# A minibinder for a Pseudomonas phage tail assembly chaperone-like domain-containing protein

Target sequence: MATLKSARNPRWNTEHTMITLDVVFVETQETLGEIPFSSSPNDSAAHGRDIYERAYAGEFGDIAEPVEIEVLASAMLKRDAASSLATAKINSLQTSLEIIEDTAELERATSEQTDRIPALKAEFKAWRIYRVRLAQIESKSGFPLSVEWPEPPAEPFIYSAPSDSTVQNTGT

Starting binder: DLNIDKYKIYKAKVGGKDLVLLILYNDNHEIMFSFPKEEFKEKLKPIIDFFKDDLSPKVVESLKKYLE

Backbone model:
């Protein structure tokens, strides 16, 4: 178990759910020096919860707002996590559409199955648009601290067919 | 044991310096390092060695490839 030698410069993460300190462990003092170490009250390790509680109580001074490099790192992590979830949803929707197409080609698709296609296509497009916007997040005004993050499509997805329209569904 | 099962490595330029960001994380923990680009391998090895029991074997295996 690592032995804490010193800790200083407490700071929040962006969400105020973790506190990061610059810690020195006896075991790595000569090789790593100060290590930015984040702890939370939900840490599975007792020493991590202890460090959080001590920092929250003010033992290491006032807790600052996050530093620029950590805000940037958190934003990139958030973007990649959201993009990964969007990709999983896109793949699931693509598979659902492919199964309906295969059913219609190889057997007989029910009207219940084929009636789902417009909504599935609309949801598929919405998730792809969301993922594109995530990919563009670094170029948006205010990134990383004050950028307007795209909202994911609703779950469950809300589909409304065009009313009074004879134009083909744009979701196709 | 922190049970870290994911990592990310990013490139960034801050104040005109090329940095590498290493994030070791799971749902409850994040450990964020930043290094000058030229120091990355030198710093990565002791990090892997120190956190070996806190990192999943798959993360350790994957990170070691950056030392090759």
């Amino acid at each position: 178990m690592a032995t804490l030698k010193s800790a200083r410069n407490p700071r929040w993460n962006t969400e105020h759910t973790m506190i990061t300190l610059d810690v020195v462990f006896v075991e790595t003092q000569e090789t790593l020096g100060e290590i930015p170490f984040s702890s939370s009250p939900n840490d599975s390790a007792a020493h991590g919860r202890d460090i959080y509680e001590r920092a929250y109580a003010g033992e290491f001074g006032d807790i600052a707002e996050p530093v620029e490099i950590e805000v940037l790192a958190s934003a990139m992590l958030k973007r990649d996590a959201a993009s990964s979830l969007a990709t999983a949803k896109i793949n699931s929707l693509q598979t659902s559409l492919e199964i309906i197409e295969d059913t219609a080609e190889l057997e007989r698709a029910t009207s219940e199955q084929t009636d789902r296609i417009p909504a599935l296509k609309a949801e598929f497009k919405a998730w792809r648009i969301y993922r594109v916007r995530l990919a563009q997040i670094e170029s948006k005004s205010g990134f990383p601290l004050s950028v307007e993050w795209p909202e994911p499509p609703a779950e469950p997805f809300i589909y409304s067919a065009p009313s009074d329209s004879t134009v083909q569904n744009t979701g196709t | 044991d922190l049970n870290i099962d994911k990592y990310k490595i990013y490139k960034a330029k801050v104040g005109g310096k090329d940095l590498v960001l290493l994030i070791l994380y799971n749902d409850n923990h994040e450990i964020m390092f930043s290094f000058p680009k030229e120091e990355f391998k030198e710093k990565l090895k002791p990090i892997i060695d120190f956190f070996k029991d806190d990192l999943s074997p798959k993360v350790v295996e994957s990170l070691k490839k950056y030392l090759e």

All structures and binding outcomes here come from computation, not measurement.

## Strands facing the target's helix and D43 loop

Q: In the binder's third strand, M32 rests against E70 and S74 of a target helix. What does M to E at position 32 do?

A: The design is predicted to bind worse than the starting binder, which remains the incumbent. Glutamate only grazes target P36, E70 and A73, probably because its charge sits poorly beside E70.

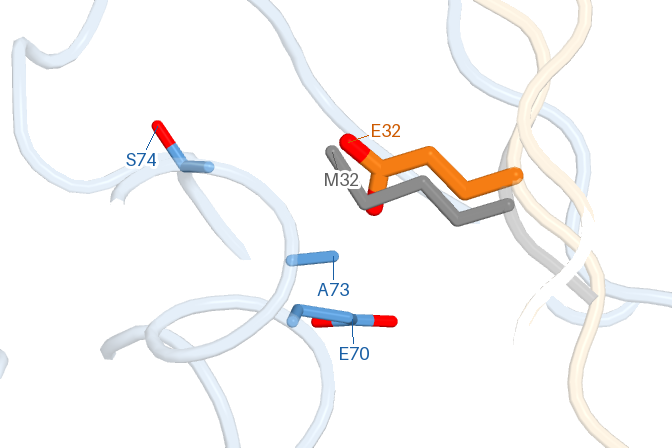
M to E at position 32 near target E70, A73 and S74, with the old side chain gray, the new one orange and target residues blue. Each close-up shows one of several predicted models, with close polar atoms joined by dashes; only those that persist from model to model count as bonds in the text.

Q: Binder K8 lies on target L77 and forms a salt bridge with D80, while binder K43 brushes target T31 and L32. What about K to H at position 8 with K to V at position 43?

A: Predicted binding is worse. H8 touches L77 and D80 without the salt bridge, and V43 skims L32. The lost charge pair may matter, but neither replacement is tested alone.

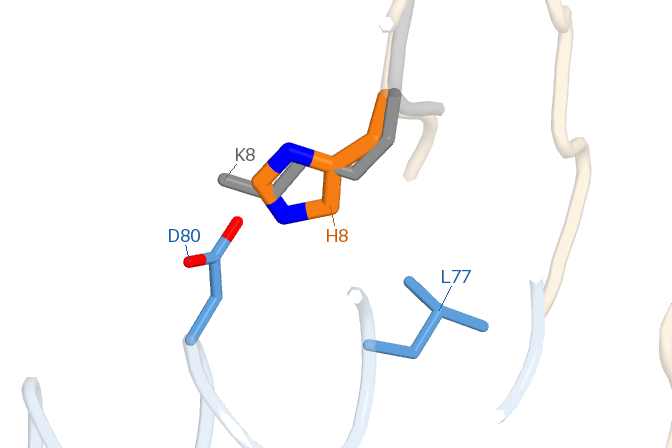
K to H at position 8, beside target L77 and D80.

Q: Binder H29 leans on the target's loop residue D43 and hydrogen bonds to it. How does H to N at position 29 fare?

A: It is predicted to bind worse. Asparagine hardly meets target D43 and S44, suggesting that the smaller amide cannot reproduce the ring's fit.

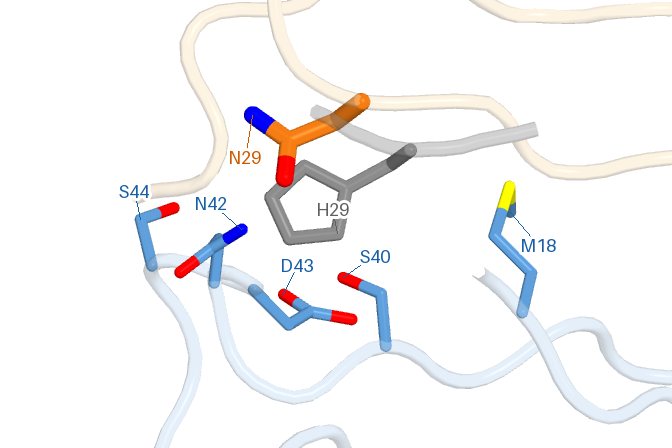
H to N at position 29, near target S40, D43 and S44.

Q: Binder S34 has only glancing contact with target I69. What follows from S to L at position 34?

A: The prediction is for worse binding. Leucine settles against I69, but binder L21 loses that contact and binder M32 leaves target S74. The added bulk may displace its neighbours.

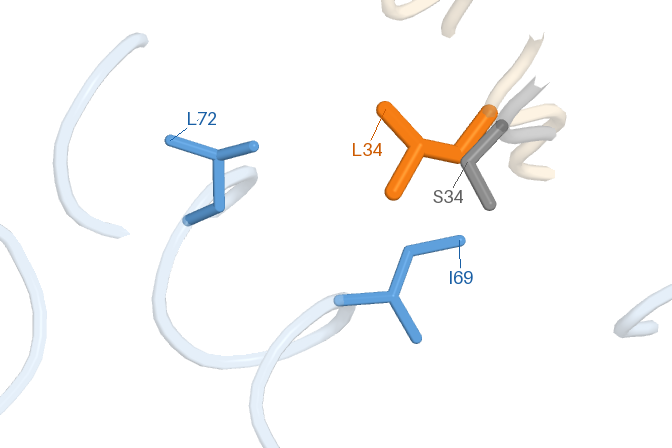
S to L at position 34, with target I69 and L72.

Q: Binder K11 grazes target M76, and binder M32 meets target E70 and S74. What about K to S at position 11 plus M to W at position 32?

A: This design is predicted to bind worse. S11 still grazes M76, while W32 spreads across target T20, P36, I69 and E70. The ring may be too large, though the two effects cannot be separated.

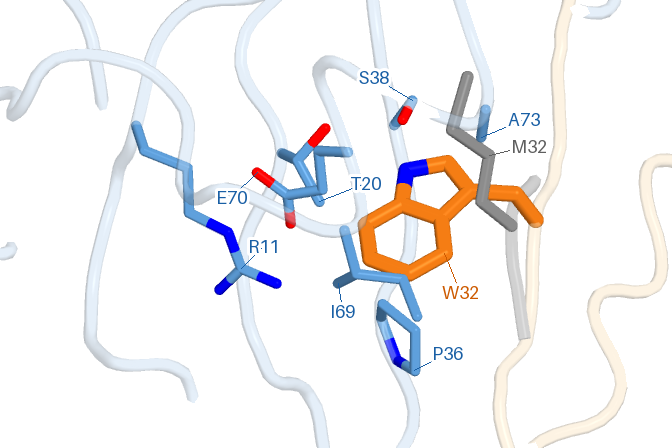
M to W at position 32, among target T20, P36, I69 and E70.

Q: Again starting from binder M32 against target E70 and S74, what does M to D at position 32 do?

A: Binding is predicted to be worse. Like glutamate, aspartate scarcely touches target P36, E70 and A73, which again suggests that an acid is unwelcome here.

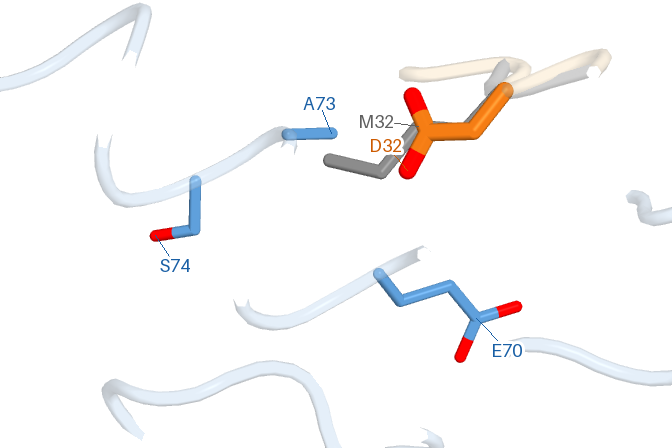
M to D at position 32, with target E70, A73 and S74.

Q: And M to L at position 32, at that same contact with target E70 and S74?

A: The design is predicted to bind better and becomes the incumbent. Leucine nestles against target E70 and A73, and binder N28 gains contact with target D43. A compact hydrophobic group plausibly suits A73's methyl and E70's carbon stem.

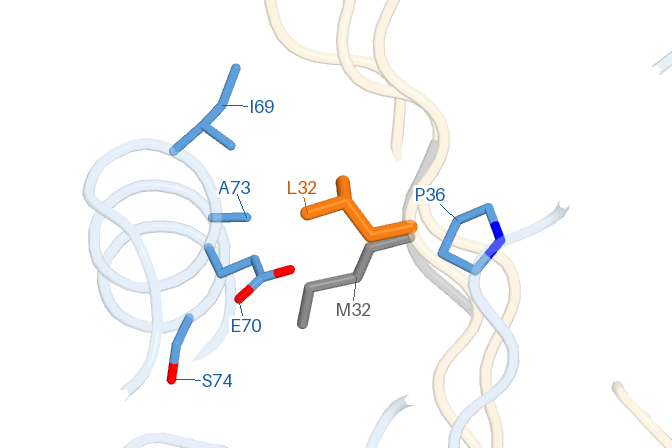
M to L at position 32, near target E70, A73 and S74.

## The D43 loop and the F25 patch

Q: With binder L32 carried forward, H29 still hydrogen bonds to target D43. What comes of H to Q at position 29?

A: It is predicted to bind worse. Glutamine touches D43 but bonds to target S44 instead, and binder L2 and N28 lose target F37 and D43, respectively. The bond to D43 seems hard to replace.

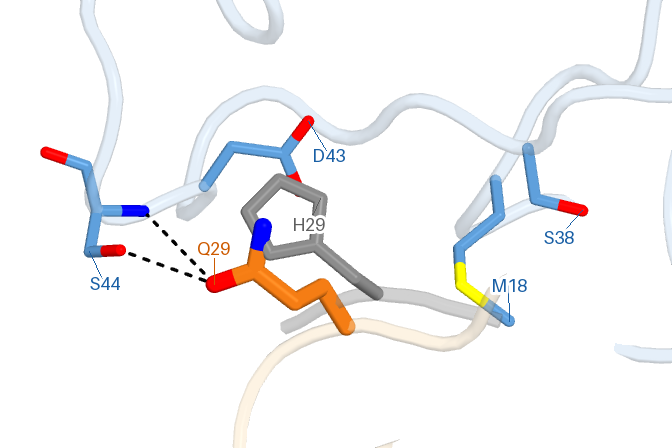
H to Q at position 29, beside target D43 and S44.

Q: F50, in the binder's helix, covers target A2, F25, T28 and I35, while binder H29 holds target D43. What about H to Q at position 29 with F to K at position 50?

A: The pair is predicted to bind worse. Q29 moves to target F37, and K50 lies along target T31 and L32, hydrogen bonding to T31's backbone. Both original sites are vacated, so either replacement could contribute.

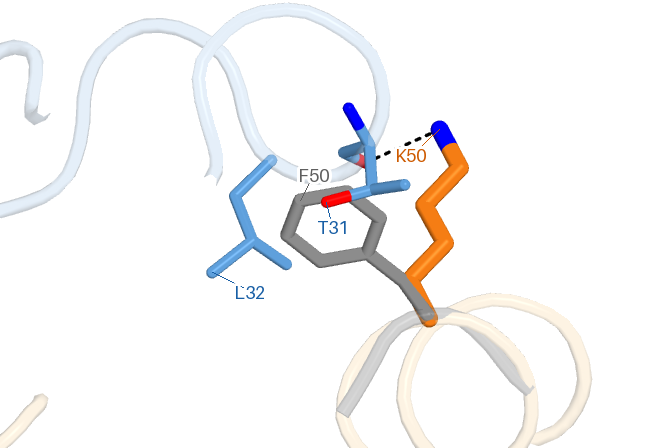
F to K at position 50 near target T31 and L32, with the old binder laid onto the new pose.

## Across the binder's sheet

Q: Binder A12 just brushes target L72. What does A to T at position 12 change?

A: Predicted binding is about the same, and the incumbent stays. Threonine skims target L72 and M76, so the position appears peripheral.

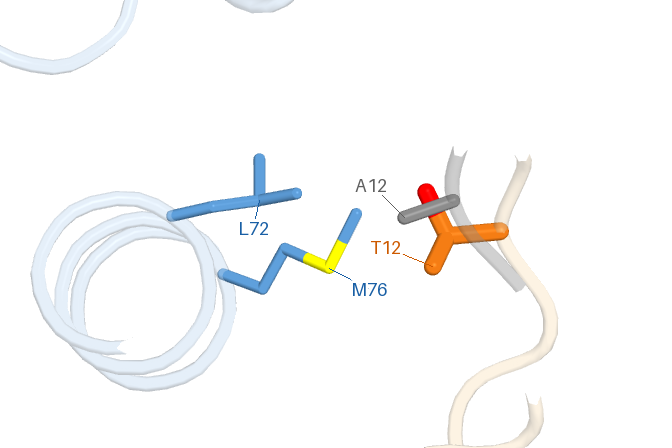
A to T at position 12, with target L72 and M76.

Q: Binder K8 touches target L77 and pairs with D80. How does K to Y at position 8 fare?

A: The design is predicted to bind worse. Tyrosine contacts target M76, L77 and D80 and hydrogen bonds to R79. However, the salt bridge goes, and binder Y10 trades hydrogen bonds with target D80 and M76's backbone for one with target E138. These losses probably outweigh the gains.

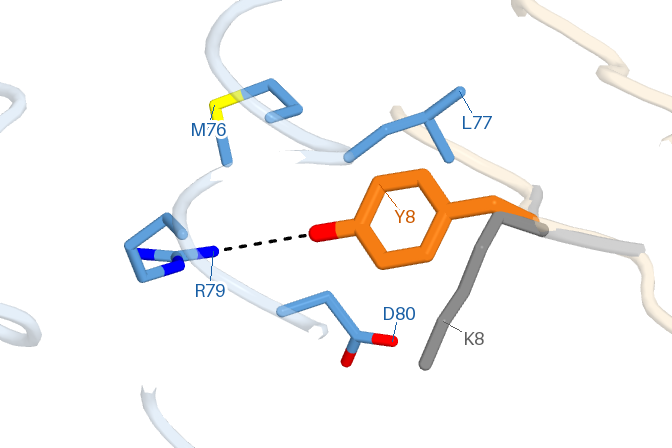
Target M76, L77, R79 and D80 around K to Y at position 8.

Q: Binder A12 grazes target L72, and binder E30 rests on target M18 while making backbone hydrogen bonds with S38. What about A to S at position 12 with E to D at position 30?

A: Worse binding is predicted. S12 stays peripheral. D30 adds a bond to S38 but loses M18, so shorter reach may be the cost, although neither replacement is isolated.

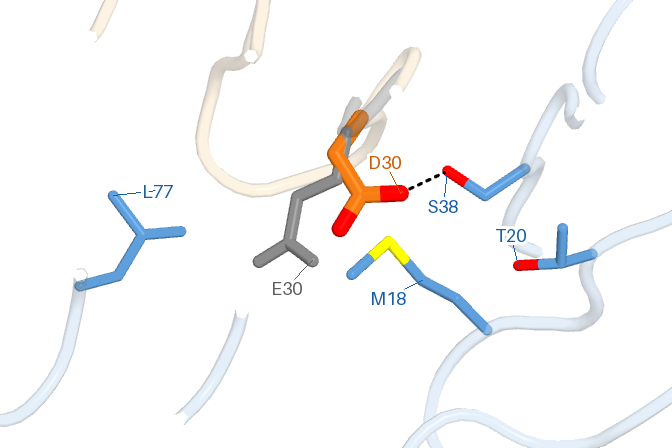
E to D at position 30, near target M18 and S38.

Q: Binder F33 sits on I35 in a target strand. What follows from F to L at position 33?

A: It is predicted to bind worse. Leucine keeps the I35 contact, while binder N28 loses target D43. The contacts offer no clear explanation.

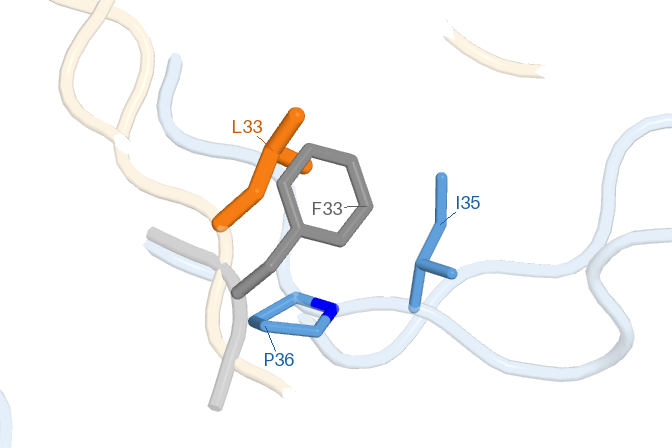
F to L at position 33, beside target I35 and P36.

Q: Binder L21 touches target I69, and binder L32 touches target E70 and A73. What about L to M at position 21 with L to R at position 32?

A: The combination is predicted to bind worse. M21 adds target A73, and R32 hydrogen bonds to target S74 and E70's backbone, without a salt bridge. Binder L2, K8 and N28 each lose a contact. Arginine may crowd the site, but methionine could share responsibility.

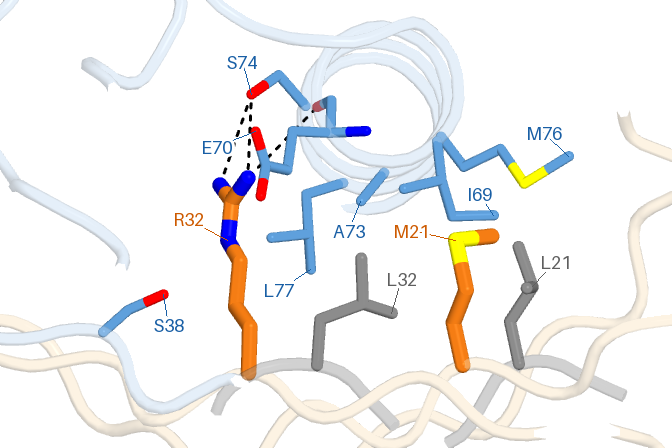
L to R at position 32 and L to M at position 21, near target I69, E70, A73 and S74.

## The third strand and the binder's helix

Q: Binder L32 lies against target E70 and A73, while binder D54 has no lasting target contact. What comes of L to V at position 32 with D to H at position 54?

A: This design is predicted to bind far better and becomes the incumbent. V32 keeps both contacts, H54 makes no stable ones, and binder E30 now hydrogen bonds to target S74 and reaches L77. Small, strand-favoring valine may let the sheet sit closer, while losing aspartate may ease repulsion from an acidic target. Neither can be credited alone.

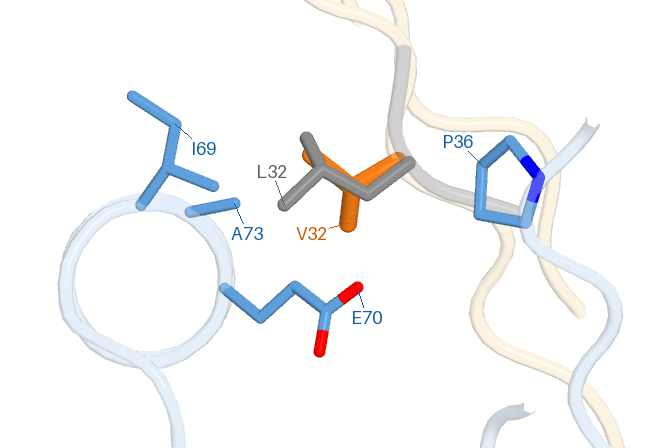
L to V at position 32, with target P36, I69, E70 and A73.

Q: In this incumbent, binder H29 hydrogen bonds to target D43 and to S38's backbone. What does H to Q at position 29 do now?

A: It is predicted to bind far worse. Glutamine keeps no consistent target contact, and binder N28 loses its bond to target S40. Histidine appears to anchor this region.

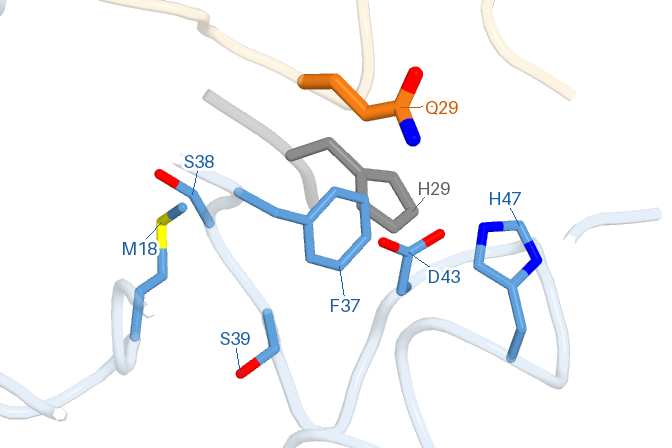
H to Q at position 29, near target F37, S38 and D43.

Q: Binder F50 covers target A2, F25, T28 and I35. How does F to K at position 50 fare alone?

A: The design is predicted to bind worse. The binder shifts, K50 rests only on target L32, and binder E30 and F33 stop packing against target S74 and I35, respectively. Charged lysine probably cannot fill this largely hydrophobic patch.

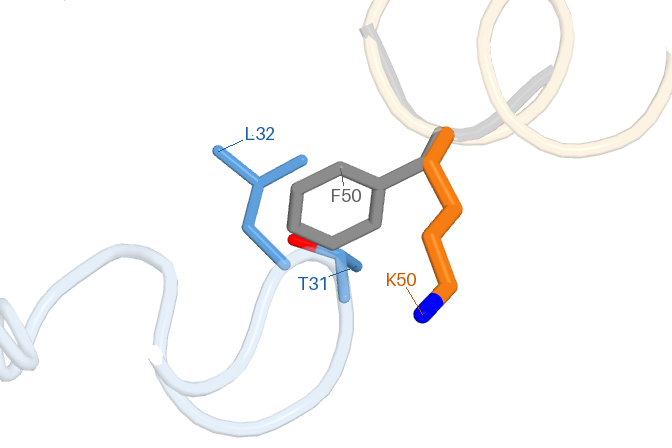
F to K at position 50 beside target T31 and L32, with the old binder overlaid on the new pose.

## The whole interface

The best design carries M to V at position 32 and D to H at position 54, and is predicted to bind far better than the start.

Final binder: DLNIDKYKIYKAKVGGKDLVLLILYNDNHEIVFSFPKEEFKEKLKPIIDFFKDHLSPKVVESLKKYLE

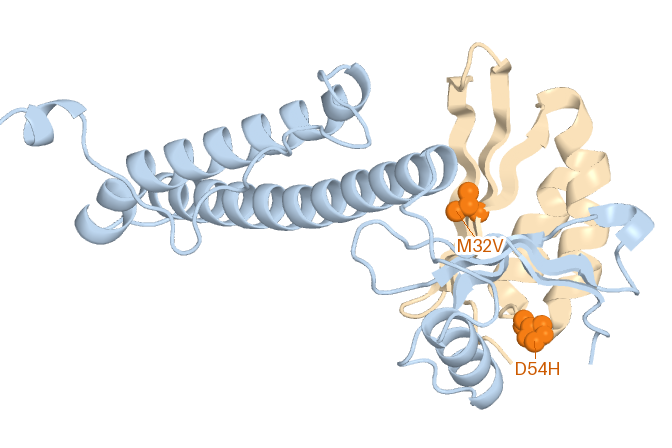
The final complex, with the target pale blue, the binder pale orange and side chains that differ from the start as orange spheres.

The predictions favor a compact hydrophobic residue at binder position 32, against target E70 and A73, histidine at 29 for target D43 and S38, and phenylalanines at 33 and 50 over the target's I35 and F25 region. They also favor keeping binder K8 near target L77 and D80, and binder E30 long enough to reach target S74. In the final model, binder Y10 hydrogen bonds to target M76 and D80, while binder L21, I23 and Y25 cover the target helix from I69 to L77.

The predictions disfavor acids at binder position 32, amides at 29, leucine at 34 and lysine at 50. Designs with tryptophan or arginine at 32 are also predicted to bind worse, though each carries a second replacement.